User: The target is Bro-N domain-containing protein.

Target sequence: MKNEIVSFTPFVFGDTQIRTINYKNDPWFVAVDVCRALNISNVTDALYKLDDDEKETIGLTESQAGCGAQSLNIISESGMYTLVLRCRDAIKKGSVPHKFRRWVTNEVLPSIRKKGTYSAKDSASLSDDDLQFLCWMWKFNHSMANAMTAIHPLLHVAEHRLEGKFYEAPREAKRNAEICRVILEKATNHIHINRNQLDNWRILHGIRNPQNIIYQ

Starting binder: SERERKAKFLIRFLRFALDFAERIVSDDGDKKSGGGIDERDIDLLALLVLYIARAFMDDVDEDISRPFVEEVIKFLEKYKDNERAKELLKLLKR

Structure prediction before any mutation:
Amino acid sequence: MKNEIVSFTPFVFGDTQIRTINYKNDPWFVAVDVCRALNISNVTDALYKLDDDEKETIGLTESQAGCGAQSLNIISESGMYTLVLRCRDAIKKGSVPHKFRRWVTNEVLPSIRKKGTYSAKDSASLSDDDLQFLCWMWKFNHSMANAMTAIHPLLHVAEHRLEGKFYEAPREAKRNAEICRVILEKATNHIHINRNQLDNWRILHGIRNPQNIIYQ
Amino acid sequence: SERERKAKFLIRFLRFALDFAERIVSDDGDKKSGGGIDERDIDLLALLVLYIARAFMDDVDEDISRPFVEEVIKFLEKYKDNERAKELLKLLKR
Repeated sequence: MKNEIVSFTPFVFGDTQIRTINYKNDPWFVAVDVCRALNISNVTDALYKLDDDEKETIGLTESQAGCGAQSLNIISESGMYTLVLRCRDAIKKGSVPHKFRRWVTNEVLPSIRKKGTYSAKDSASLSDDDLQFLCWMWKFNHSMANAMTAIHPLLHVAEHRLEGKFYEAPREAKRNAEICRVILEKATNHIHINRNQLDNWRILHGIRNPQNIIYQ
Repeated sequence: SERERKAKFLIRFLRFALDFAERIVSDDGDKKSGGGIDERDIDLLALLVLYIARAFMDDVDEDISRPFVEEVIKFLEKYKDNERAKELLKLLKR
């Protein structure tokens, strides 16, 4: 029984819709959809023959499943290949199982991998979009700290109630930001900066060059 | 479009920054000293907004700077009766 909110990504093969999901950071397929595409009538028998780590049962809310609460069987990528390989015509060119296997490998998996990277090596990693957001949070922290430092003398002269906060907070924020910068530099080492002026990865110039005067 | 998507990311971040500045100035934990947000607090917020806007404009291409200016204007309209915010609004609307 599952405890996750489920979001499906549909792919179409001929007249059959194959629902896919990111599960445990890997692409998984709705078992009944795969069986329908392969003309496998006995879904239960097909699933029985898969290894326990190639199949899972997830529970759905009424809004996700239509009428009433339901469960769905999902299979891993290896489970999907196992089902295809057990089809007698799987390697015969032109057969439905052969066409289905080629469609999954050439269209579905690449599409899923382009949208979000969930490989075994990257299963614990933040996405590139997540990393980009964190780099801009680092930049914001510096901008805010610099603004507070610049304003502090006016608050000091005016004896403003926030004078102490504008003195102390930016100093602490900059120390914490340096810790984050080192972590982010390491995590983003694989990112190439595009010379296009609209590339949000240009933030890495600051992450990778902490001595740059532009951050003063 | 990809250009629009990239601009949308930065505008989202600008909204976060402006809201954060508002929370800093509004520090509800110090109500006894100032009794909530007053004119001096709004003056300070307007200064923070100016610094944040300048910092983001340095990182934004000229082609997409207009949506950023509009976002700052929308934020400051909440404080349009404050003299410093009025001055900044006038400058931004030119």

All structures and binding effects discussed here are computed predictions, not measurements.

The first trial is Phe9Asp + Arg12Trp + Asp30Tyr. Binder Phe9 packs against target Gln132, Phe133, Trp136 and Asn200, while binder Arg12 and Asp30 only graze target Phe133 and Arg161, respectively. What happens?

Model: Predicted binding is weaker, with no reliable pose, so the starting design remains the reference. Putting a charge among aromatic rings at position 9 is a plausible cause, though the changes are not separated.

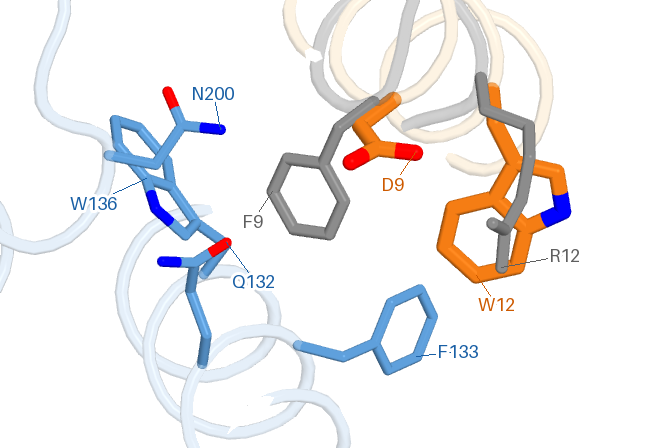
Phe9Asp and Arg12Trp overlaid on the earlier pose near target Phe133 and Trp136, with old side chains gray, new ones orange and target residues blue. Here and below, any dashes link polar atoms that lie close in one sampled model; only those that persist from model to model count as bonds in the text.

User: What about Phe9Arg + Phe20His + Asp61Glu? Besides the Phe9 contacts, Phe20 touches target Phe140 and Met144, and loop residue Asp61 touches target Leu198 and pairs with Arg202.

Model: The modelled interface deteriorates, again without a dependable pose. Both charges tried at position 9 accompany a loss, suggesting a preference for nonpolar packing, but other changes could contribute each time.

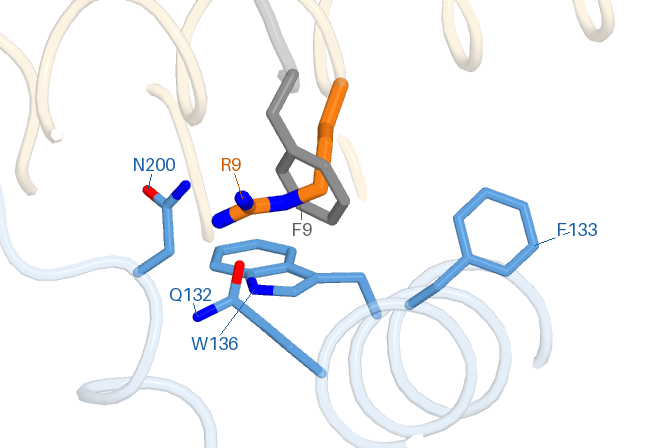
Phe9Arg overlaid on the earlier pose beside target Gln132, Phe133, Trp136 and Asn200.

User: And Phe13Lys alone? This first-helix residue rests on target Phe133, Trp136 and Met137.

Model: It is predicted to weaken binding, and no convincing pose emerges. Lysine probably pays heavily for bringing its charge into this hydrophobic patch.

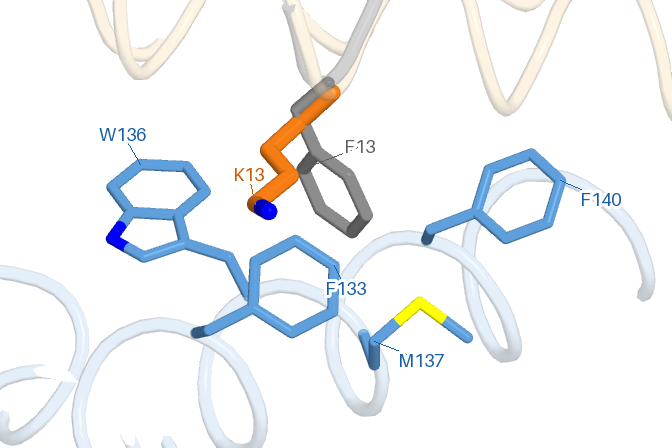
Phe13Lys overlaid on the earlier pose among target Phe133, Trp136, Met137 and Phe140.

User: One turn along, Ala17 touches target Phe140. How does Ala17Tyr fare?

Model: The modelled interface improves, and this becomes the reference. Tyr17 packs against target Phe140 and Met144 and hydrogen-bonds to the backbone of Asn141. Binder Phe16 and Phe20 lose contact with Phe140, but the larger ring and its hydroxyl apparently more than compensate.

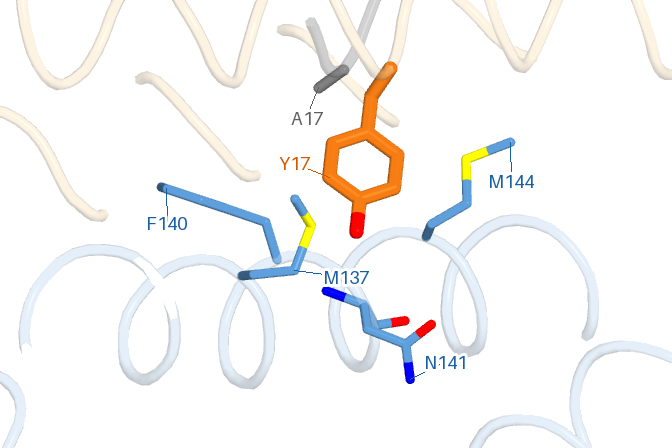
Ala17Tyr with target Met137, Phe140, Asn141 and Met144.

User: Next is Tyr51Ala + Asp59Leu, in the second helix. Tyr51 covers target Ala147, Ala150 and Ile151. Asp59 forms a salt bridge with target Lys139, and its backbone hydrogen-bonds to Arg202.

Model: Predicted binding is much weaker, and the pose becomes uncertain. Removing a broad ring and a charge partner together could explain this, though their shares are unknown.

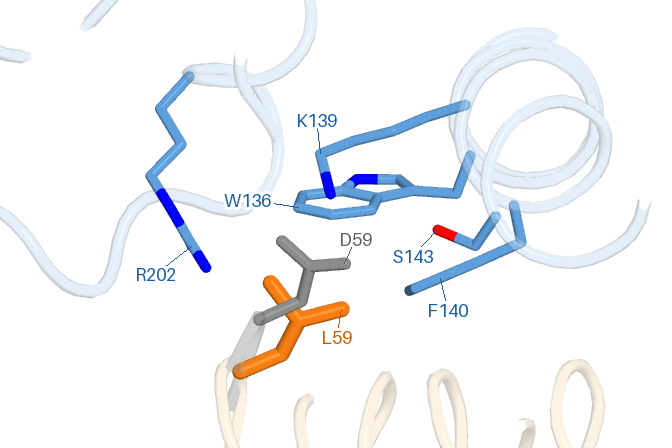
Asp59Leu near target Trp136, Lys139, Phe140 and Arg202.

User: In the same helix, Leu48 contacts target Met144, Ile151 and Phe166. What does Leu48Trp do?

Model: It is predicted to strengthen binding and is carried forward. Trp48 keeps those partners and adds target Met148, probably filling the hydrophobic space more completely. Binder Ile24 loses its packing on Met148 and Phe166, while binder Arg40 gains contacts with target Ala158 and His160. Binder Lys31 also ends up near the like-charged target Arg161.

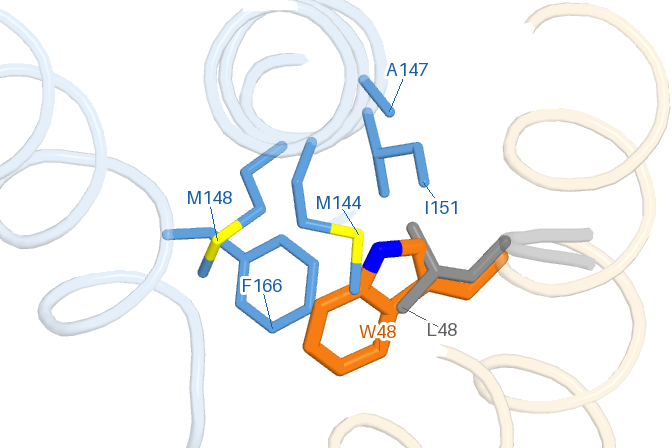
Leu48Trp among target Met144, Met148, Ile151 and Phe166.

User: Now consider Leu10Met + Phe13Ile + Ile24Phe. Leu10 touches target Trp136, Phe13 lies against Phe133, Trp136, Met137 and Phe140, and Ile24 only brushes Leu162 and Lys165.

Model: Predicted binding is stronger, so all three enter the reference. Met10 adds target Phe140, and Ile13 keeps the same partners, suggesting that this site accepts a nonpolar side chain without a ring. Phe24 reaches target Met148, Lys165, Phe166 and Ala169. That added packing may help, but it is not tested alone.

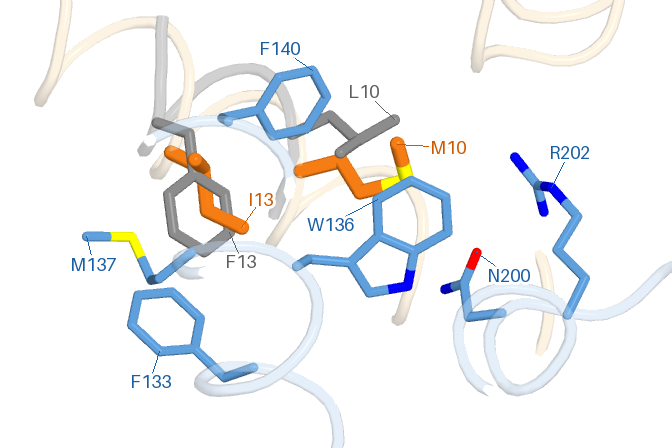
Phe13Ile and Leu10Met near target Phe133, Trp136, Met137 and Phe140.

User: What if Met10Leu reverses one of those? Met10 currently touches target Trp136 and Phe140.

Model: The modelled interface is essentially unchanged, and the reference keeps Met10. Leucine touches only Trp136, so the extra contact seems to matter little. The previous gain therefore probably comes from Ile13, Phe24 or both.

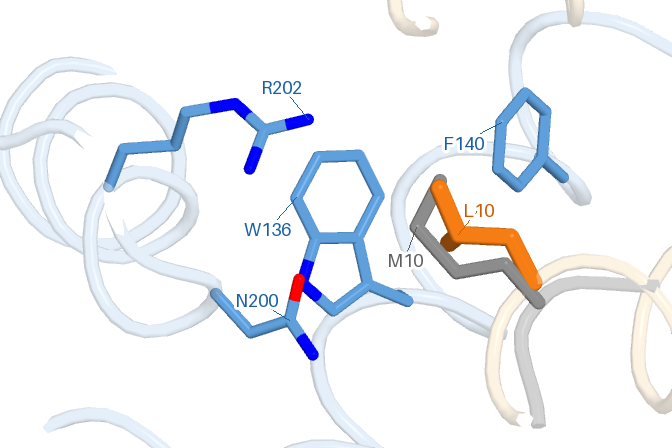
Met10Leu beside target Trp136 and Phe140.

User: How about Val25Phe + Leu47Ala + Phe56Tyr? The Val25 backbone hydrogen-bonds to target Arg161, Leu47 sits against target Ile151, and Phe56 against target Phe140.

Model: The modelled interface deteriorates sharply, leaving no trustworthy pose. Crowding at 25, lost packing at 47 or an awkward hydroxyl at 56 could each be responsible.

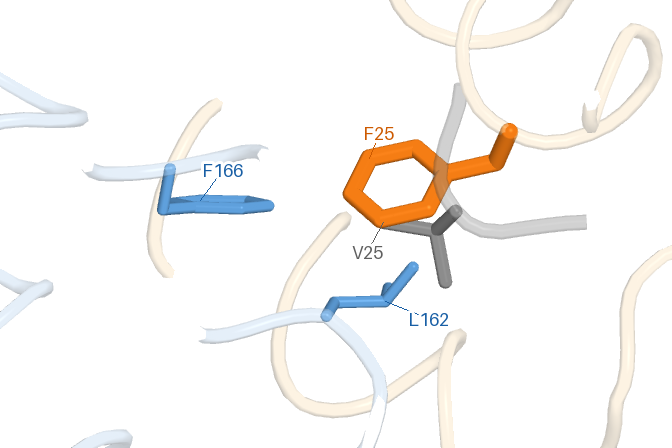
Val25Phe near target Leu162 and Phe166.

User: Leu44, in the second helix, nestles against target Leu155, Leu162 and Phe166. What follows from Leu44Ser?

Model: This single change is predicted to weaken binding greatly. Ser44 hydrogen-bonds to target His160 but gives up the leucine's packing. Binder Asp41 loses its own bond to His160, and contacts from binder Lys6 and Ile13 slip too. A small polar group seems a poor substitute in this hydrophobic cluster.

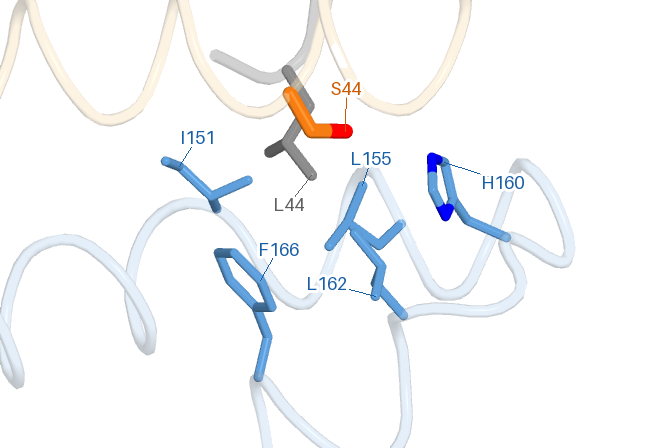
Leu44Ser with target Leu155, His160, Leu162 and Phe166.

User: And Arg40Asn + Leu44Glu + Phe56Arg? Arg40 lies against target His160 and hydrogen-bonds to the Ala158 backbone, while Leu44 and Phe56 make the nonpolar contacts already described.

Model: Predicted binding is far weaker, with no credible placement of the binder. Glu44 fits the suspicion that this position needs a hydrophobic residue, although a charge at 56 or the loss of Arg40 may also hurt.

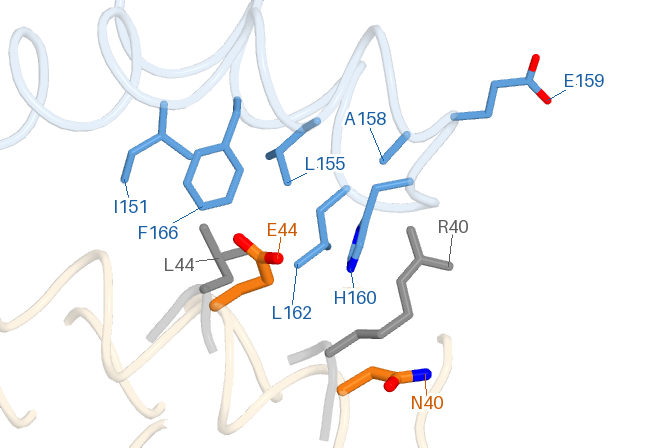
Leu44Glu and Arg40Asn near target Leu155, Ala158, His160 and Phe166.

User: The next trial is Lys6His + Phe56Val. Lys6 touches target Asn200, and Phe56 still rests on target Phe140.

Model: The modelled interface improves, giving a new reference. His6 packs against target Trp136 and Asn200 and hydrogen-bonds to Asn200 and Arg202, while Val56 retains Phe140. Binder Glu2 gains contacts with target Asp199 and Asn200, and binder Arg5 bonds to target Gln132. Binder Tyr17 and Asp59 lose some contacts. The new polar network may explain the gain, but neither change is isolated.

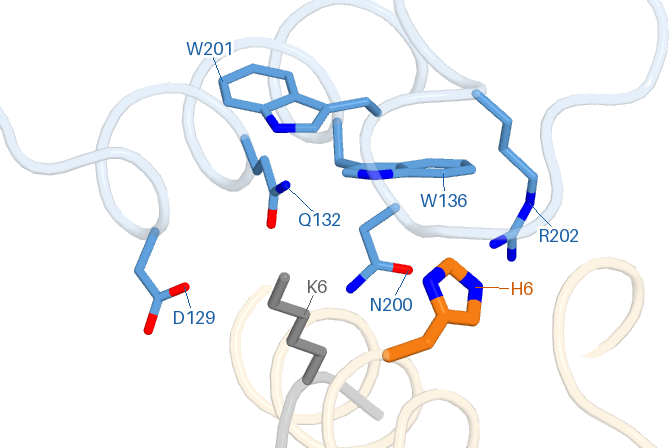
Lys6His near target Gln132, Trp136, Asn200 and Arg202.

User: What of Phe20Tyr + Asp28Gly + Arg40Asp? Phe20 now hardly reaches target Met144, loop residue Asp28 forms a salt bridge with target Arg161, and Arg40 hydrogen-bonds to target Ala158 and His160.

Model: Together they are predicted to weaken binding. Tyr20 packs against Met144, but Gly28 merely grazes target Lys165, and Asp40 scarcely meets His160. Binder Glu2 also loses a bond to target Asn200. The missing polar links to the target loop probably outweigh the added packing.

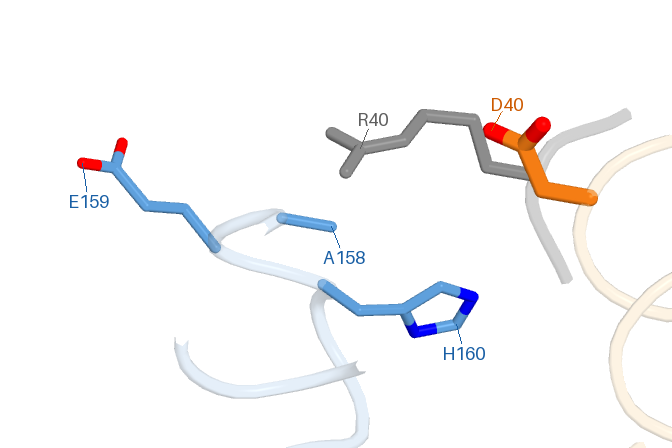
Arg40Asp beside target Ala158, Glu159 and His160.

User: Does Arg94Ser matter? Arg94 ends the binder and has no lasting contact with the target.

Model: Predicted binding stays about the same, and the reference stands. Serine makes no steady contact either, consistent with a position outside the interface.

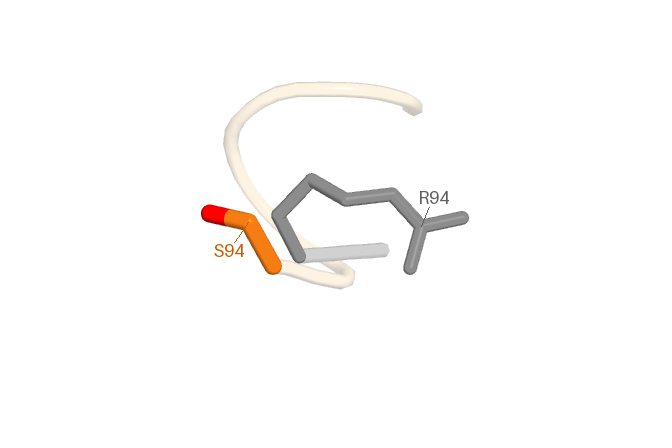
Arg94Ser, with no target residue close enough to be drawn.

User: Asp59 pairs with target Lys139 and touches Phe140. What happens with Asp59Tyr?

Model: The modelled interface deteriorates. Tyr59 packs against target Trp136, Lys139 and Phe140 and hydrogen-bonds to Lys139, but the salt bridge is gone. Binder Glu2 also loses its bonds to target Asn200, and binder Arg5 its pairing with target Asp129. Charge complementarity seems more valuable here than bulk, which also fits the earlier trial containing Leu59.

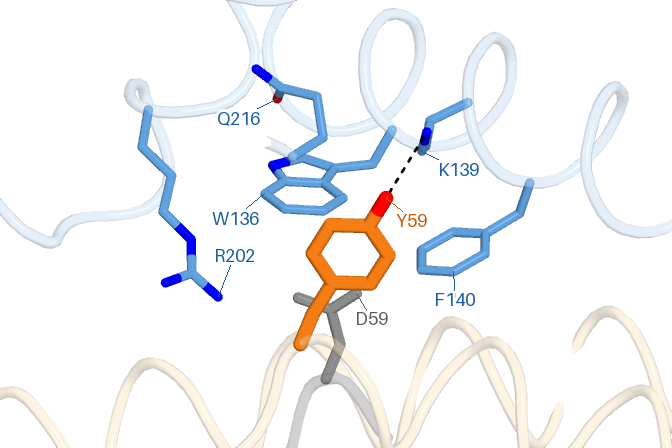
Asp59Tyr near target Trp136, Lys139, Phe140 and Arg202.

User: And Glu2Phe? Glu2 touches target Asp199 and hydrogen-bonds to Asn200, including its backbone.

Model: Predicted binding is weaker. Phe2 lies against target Leu198 and Asp199 without those hydrogen bonds, and binder Ile13 loses contact with target Phe133. This loop appears to suit a polar partner better.

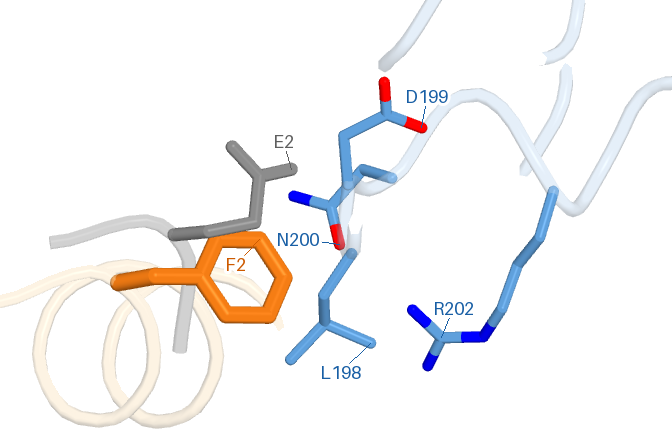
Glu2Phe beside target Leu198, Asp199, Asn200 and Arg202.

User: Which design is best overall, and what does this target want?

Model: The best carries Lys6His + Leu10Met + Phe13Ile + Ala17Tyr + Ile24Phe + Leu48Trp + Phe56Val. Its predicted binding is far stronger than the starting design's, and its interface is modelled with confidence.

Final binder: SERERHAKFMIRILRFYLDFAERFVSDDGDKKSGGGIDERDIDLLALWVLYIARAVMDDVDEDISRPFVEEVIKFLEKYKDNERAKELLKLLKR

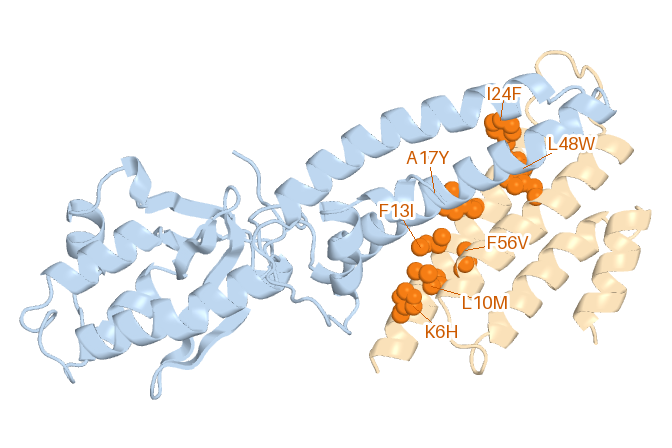
The final complex, with the target pale blue, the binder pale orange and side chains that differ from the start as orange spheres.

The predictions favor two binder helices covering a long hydrophobic surface. In the first, Phe9 and a nonpolar residue at 13 meet the target patch around Phe133 and Trp136, and Tyr17 adds packing and a hydrogen bond. In the second, Leu44 and the large Trp48 cover target Met144, Met148, Ile151, Leu155 and Phe166. Phe24 and Tyr51 extend this coverage, though their support comes only from combined changes. Position 10 accepts leucine or methionine.

Around the edges, the predictions favor polar partners: binder Glu2 and His6 for target Asn200, Asp59 for target Lys139, and probably Asp28 and Arg40 for the target loop from Ala158 to Arg161. They disfavor lysine at 13, polar residues at 44, probably any charge at 9, and trading the polar links at 2 or 59 for aromatic bulk.